# Shaping a minibinder against a bacterial UPF0311 protein

The target is the UPF0311 protein SAMN02982922_5058, from Pseudomonadota.

Target sequence: MKAPELEFAMQVTLRLKRPRLEVPDLPVGGSRLGVAVESGHFEGPNIRGEVIPGGGEWPHVRTDGVFCFDARYHMREEDGTLIYLQNRGYRHASPEVMERLYALRPGDLVDPSEYYFRCTPTFETAPGKHDWLSRHVFIGMGERMEEGNRITYYKVL

Starting minibinder, 67 residues: MTVREVLREYLDPARPFSPYEEVKKLAEALADDPGNPHAGMTQSELARALGYAPPDERREFYRALAQ

In silico complex, binder last:
């Protein structure tokens, strides 16, 4: 059995609002972060629009340094369709690279080949033109930016 | 790759791209175009201009670079 094919669906550019909140020293280990989604936009071959403010990211940073991504927000397609997103995944690299990703300043970019950033989103939307979002499995490839993320979503065929 | 070729490649909504790769290629194209008023822009300056810019702002920025 060969690997499934992937079809490009869209890229989402997400800006996060500082400060990040931290609940440290959890009994299960690590910490829980919280940060609000400030704004964003998305575009692909058949879909485009804006990310609605008011969502957030609540990642768990494990004691082994793995960043367990956990995001929820709404998207509004240009035709007015609302889309609810939940996105979970992992980001990890060497401690040195993780420190550089933590300390990014405006205009800094890190080569995405230096770290792992992959996710599995789910989407919810009403029946209609965009309900293919709720009928397929997706994977995401992330690129970390100073105050946000760029995530490329692929539909698994 | 020229600035116009970079523009054509990175403004296509059917083509996924990496901000890191985009900025790197654009900086290289500008460096090879010394008559361009923007030939001295750094990768950091390009990343700040393009990183979060929505599609219309990106198109406008590229038009300015390509004259």

The site spans target strands bearing F8, Q11, T13, H41, E43, E143, M145 and R150, together with the stretch from P106 to P112 and the loop at E146 and E147. All structures and binding outcomes here are computational estimates, with no measurement behind them. Each design is compared with the current lead, initially the starting minibinder, and every swap is in the binder.

## P16I + Y20N + V23W + S44N

This design ranks far lower. In the lead, binder Y20 lies against target L109 through P112, V23 touches L109, and P16 rests on target F8 and Q11. Asparagine offers less packing surface than tyrosine and tryptophan may crowd L109, but with no reliable pose, neither explanation can be checked.

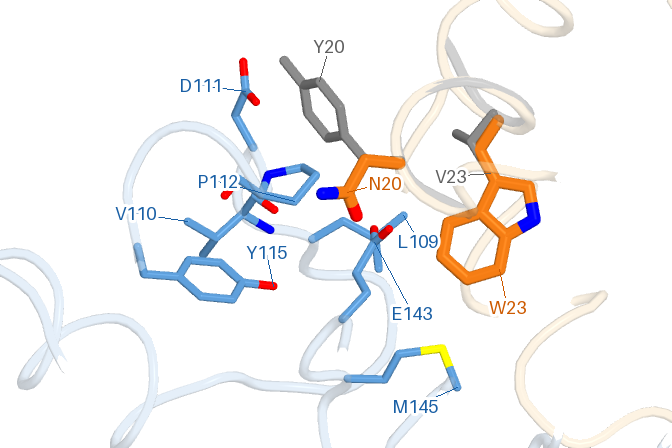
Y20N and V23W laid onto the lead's pose near target L109, P112 and E143, with old side chains gray, new ones orange and target residues blue. Dashes in these pictures mark polar contacts in a single prediction; some don't hold up in repeat predictions, and the text doesn't count them.

## P13I + Y20V + A47T + Y52Q

Predicted affinity decreases sharply, and the binder cannot be placed with confidence. Besides Y20, the design loses Y52, a loop residue that packs against target T13, L14, R15 and M145 and hydrogen-bonds to the backbone of E147 and G148. Losing both rings is a plausible cause, though the other swaps may contribute.

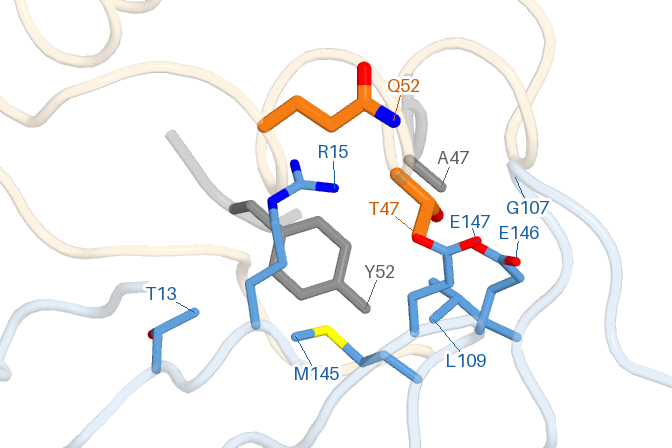
Y52Q and A47T laid onto the lead's pose near target T13, L109, M145 and E147.

## Y52Q + A53S

The pair ranks lower. Binder Q52 finds a hydrogen bond to the backbone of target L14, but gives up the tyrosine's packing on R15, M145 and G148 and its bonds to the E147 and G148 backbone. S53 keeps the backbone bond to target H41, so the missing ring is the likelier cause.

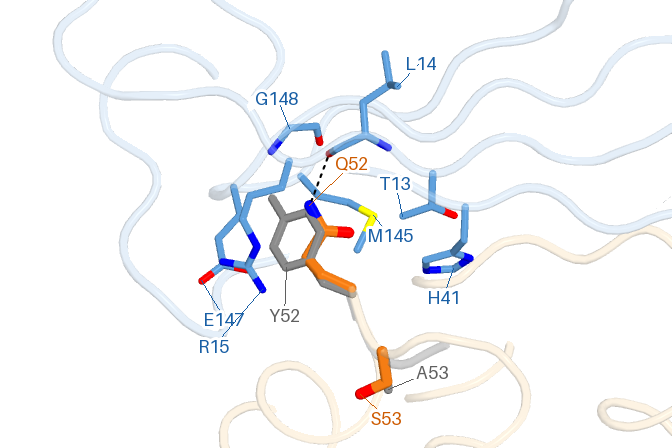
Y52Q and A53S near target L14, R15, H41 and M145.

## R4E + E5D

Predicted affinity is essentially unchanged. Both positions lie in the binder's first helix and make no lasting target contact before or after, which probably explains why even a charge reversal is tolerated. The starting design remains the lead.

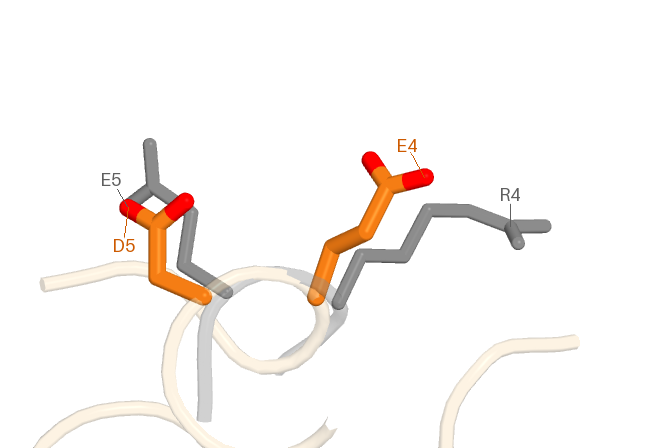
R4E and E5D, with no target residue close enough to draw.

## R15Q + A53K

This design ranks about level with the lead and is not carried forward. Binder position 15 only grazes target F8 and Q11 either way. Position 53 bonds to target H41 through its backbone, which lysine can supply as well as alanine.

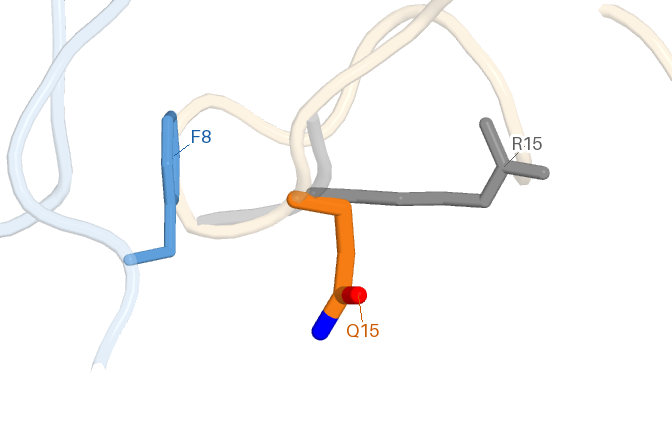
R15Q beside target F8.

## S18Y + Y20H

Predicted affinity is much lower, with no dependable pose. Binder S18 hydrogen-bonds to target E143 in the lead, and a bulky tyrosine may not reproduce that geometry. Histidine keeps a ring at 20, but a smaller, more polar one that may cover target L109 through P112 less well.

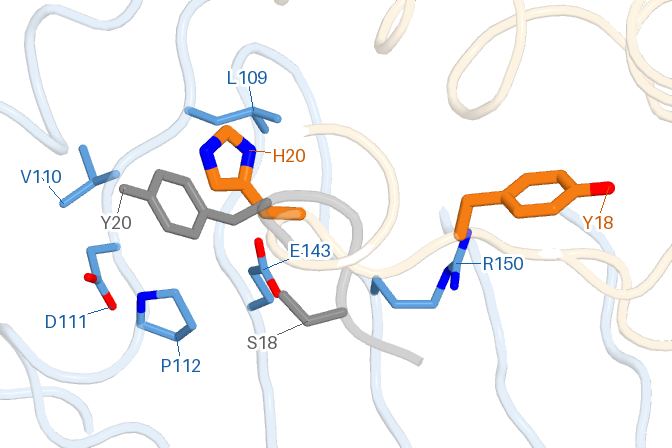
S18Y and Y20H laid onto the lead's pose near target L109, P112, E143 and R150.

## P16I + Y20S + S44D + Y52R

The combination ranks far lower and yields no trustworthy pose. Both interface tyrosines go, along with the proline on target F8. Serine is probably too small to replace Y20, while arginine at 52 would bring positive charge near target R15.

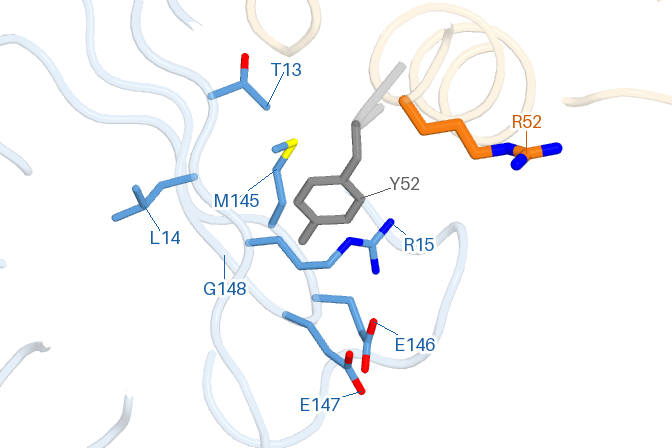
Y52R laid onto the lead's pose near target T13, R15, M145 and E147.

## G51S + Y62L

Predicted affinity increases, and this design becomes the current lead. Binder S51, in the third helix, brushes target L109 as well as the T13, M145 and R150 that glycine already grazed. Position 62 has no steady target contact in either form. Serine may stiffen the helix, but these small contact changes do not explain the gain or assign it to either swap.

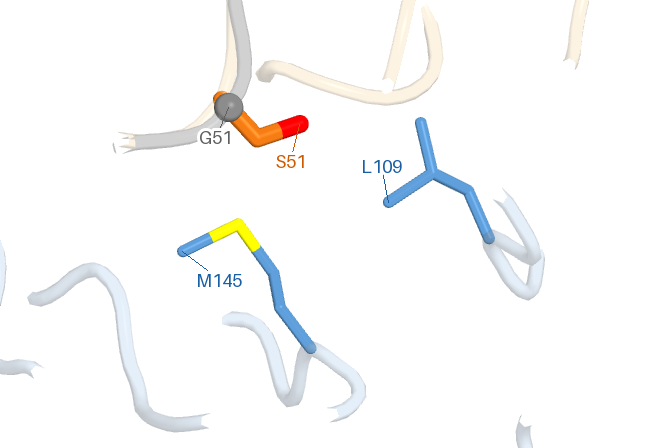
G51S near target L109 and M145.

## V23A + R48V

A large decrease in predicted affinity follows. Binder A23 no longer reaches target L109, and V48 packs on target E147 where arginine lay on P106. Binder Q43 and S44 now meet L109, while Y52 trades its backbone bond to target H41 for one to R15. The shorter side chains seem to let the binder settle into a less favorable position.

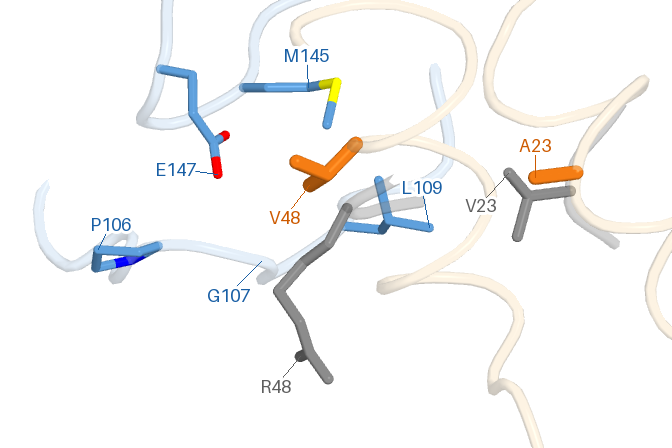
V23A and R48V near target P106, L109 and E147.

## F17W + P19N + Y20I + Y52N

This design ranks far lower, and its placement is uncertain. In the lead, binder F17 packs on target R150 and bonds through its backbone to Q11, while P19 lies against E143, M145 and R150. Both change along with the two tyrosines, so the loss cannot be traced to one position.

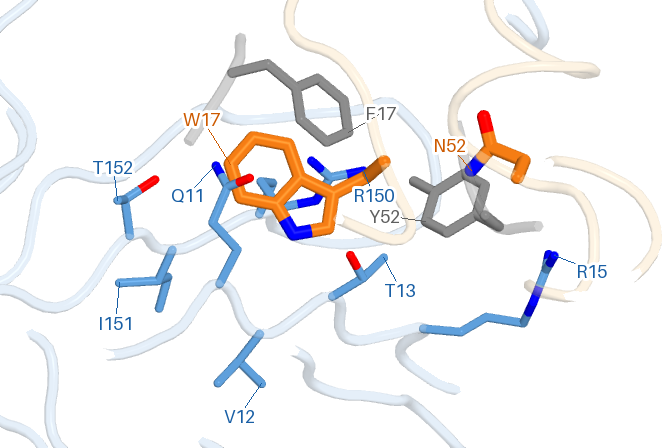
F17W and Y52N laid onto the lead's pose near target Q11, T13, R15 and R150.

## P16T + F17D

Predicted affinity falls steeply, leaving no convincing pose. The tyrosines are intact here, which points to the binder loop as important in its own right. Threonine lacks the rigid ring that rested on target F8 and Q11, and aspartate, despite its complementary charge, may be a poor substitute for phenylalanine against target R150.

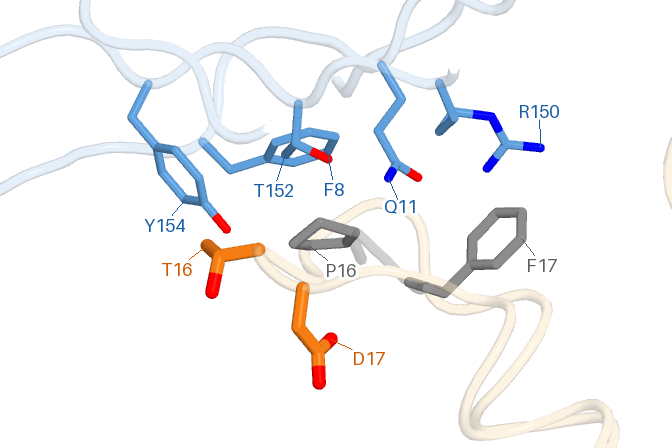
P16T and F17D laid onto the lead's pose near target F8, Q11 and R150.

## P16M + S44Y

These swaps rank far lower, with no reliable placement. Flexible methionine may loosen the binder loop over target F8. Tyrosine also adds bulk in the third helix, where S44 only skimmed target P106 and G107, so either change could be responsible.

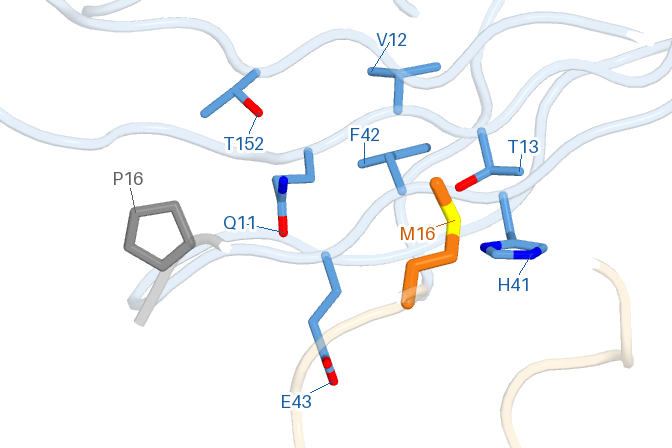
P16M laid onto the lead's pose near target Q11, H41 and E43.

## P16R + A53V

Predicted affinity is again much lower, and the pose is unresolved. Binder position 53 accepted lysine earlier, which casts suspicion on replacing the compact proline with a long, charged arginine. Branched valine could nevertheless disturb the backbone that bonds to target H41.

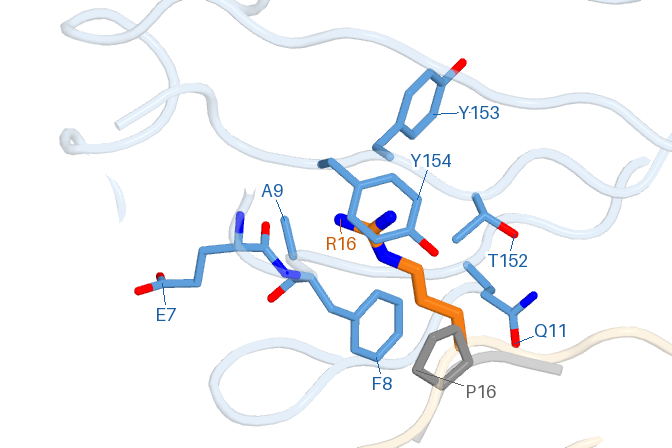
P16R laid onto the lead's pose near target F8, Q11 and Y154.

## R15M + Y20K + P54Y + P55S

The design ranks far lower and has no credible pose. Lysine at 20 could in principle pair with target D111 or E143, but lacks tyrosine's flat packing face. Removing both prolines near target H41, including the P55 that packs on H41 and E43, may also reshape the start of the binder's fourth helix.

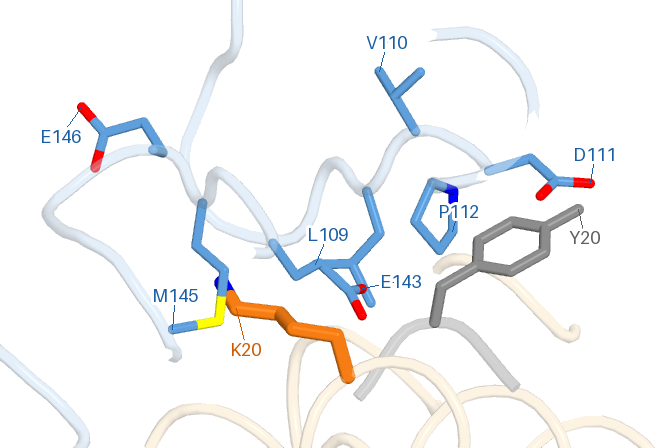
Y20K laid onto the lead's pose near target L109, D111, P112 and E143.

## P16V + R48Q

Predicted affinity decreases. Binder V16 still packs on target F8 and Q11, and Q48 exchanges packing on target P106 for hydrogen bonds to R15 and E147. The new bonds bring no net benefit, perhaps because they cannot offset a looser loop or the lost P106 contact.

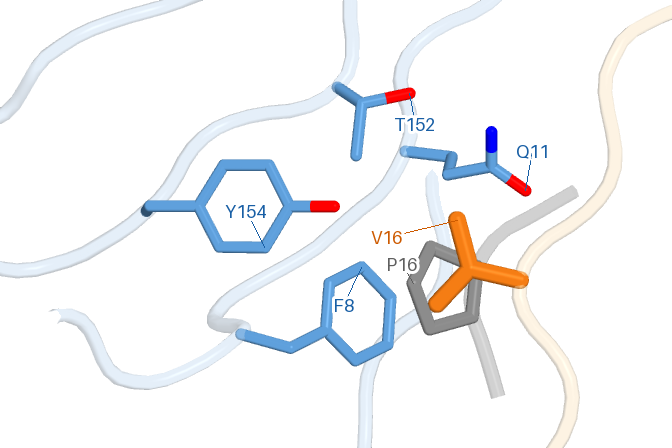
P16V near target F8, Q11 and Y154.

## P19E + A47R + Y52E + P55Q

This combination ranks far lower. Binder E19 forms a salt bridge with target R150, and R47 another with target E147. However, E52 loses all of the tyrosine's steady contacts, Q55 only grazes target H41, and binder A53 and D56 lose their links to target H41 and R48, respectively. The added charge pairs apparently cannot make up for this loss of fit.

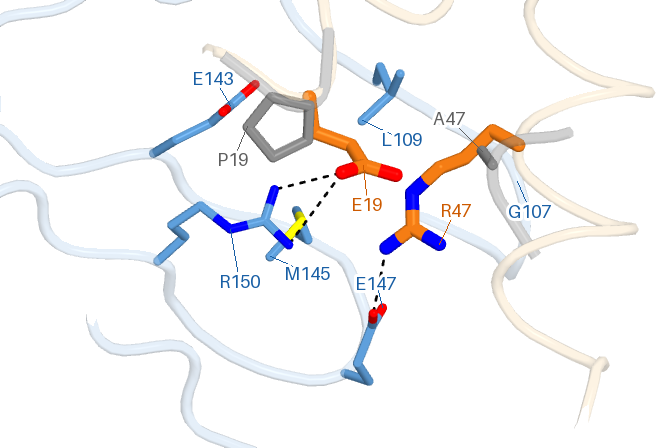
P19E and A47R near target L109, E147 and R150.

## E5D + P19L + E22L + P54S

Predicted affinity is higher, making this the current lead. Binder L19, in the second helix, packs on target L109 and M145 and makes a backbone bond to E143, giving up proline's packing on E143 and R150. S54 sits more closely on target H41, and Y52 gains packing on target L14 and E146 plus a hydrogen bond to E146, though A53 loses its H41 bond. D5 and L22 make no steady contact. Leucine's hydrophobic fit and a resettled loop are plausible causes, but neither is isolated.

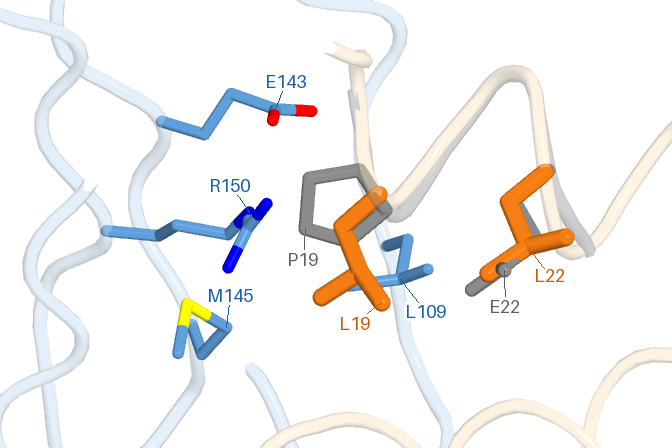
P19L and E22L near target L109, E143, M145 and R150.

## R15S + P16E + S18D + S51F

The design ranks far lower. Binder D18 replaces the hydrogen bond to target E143 with a close approach of like charges, a likely penalty. E16 gains a hydrogen bond to target Y154 and F51 packs on T13, M145, E147 and G148, but binder L19 loses target L109 and Y52 loses L14. The larger ring may be displacing its neighbors.

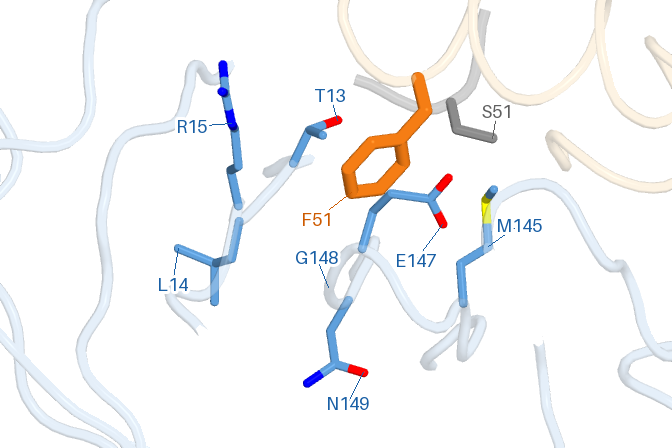
S51F near target T13, M145, E147 and G148.

## What this target asks of a binder

The best design carries G51S + Y62L and E5D + P19L + E22L + P54S, and its predicted affinity is far higher than that of the start, with a confidently modelled interface.

Final sequence: MTVRDVLREYLDPARPFSLYELVKKLAEALADDPGNPHAGMTQSELARALSYASPDERREFLRALAQ

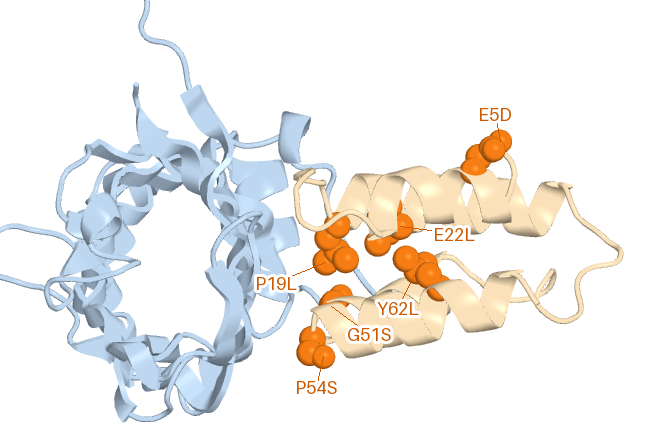
The final complex, with the target pale blue, the binder pale orange and the side chains that differ from the start as orange spheres.

The predictions favor tyrosine at binder position 20, against target L109 through P112, and at 52, among target L14, R15 and M145 through G148. They also favor rigid P16 on target F8, aromatic F17 on R150, and small, neutral S18 bonded to E143. Every design that replaces one of these ranks lower, although always with other swaps present.

Around that core, the preferred pattern is hydrophobic L19 and V23 on target L109, R48 reaching target P106, and small serines at 51 and 54. Binder P55 packs on target H41 and E43, while D56 pairs with target R48, and R58 and R59 with target E43. Binder positions 4, 5, 15 and 53 appear more forgiving.

The modelled outcomes argue against placing an acid beside target E143, shortening the side chains at binder positions 23 and 48 together, or trading aromatic packing for extra salt bridges and hydrogen bonds.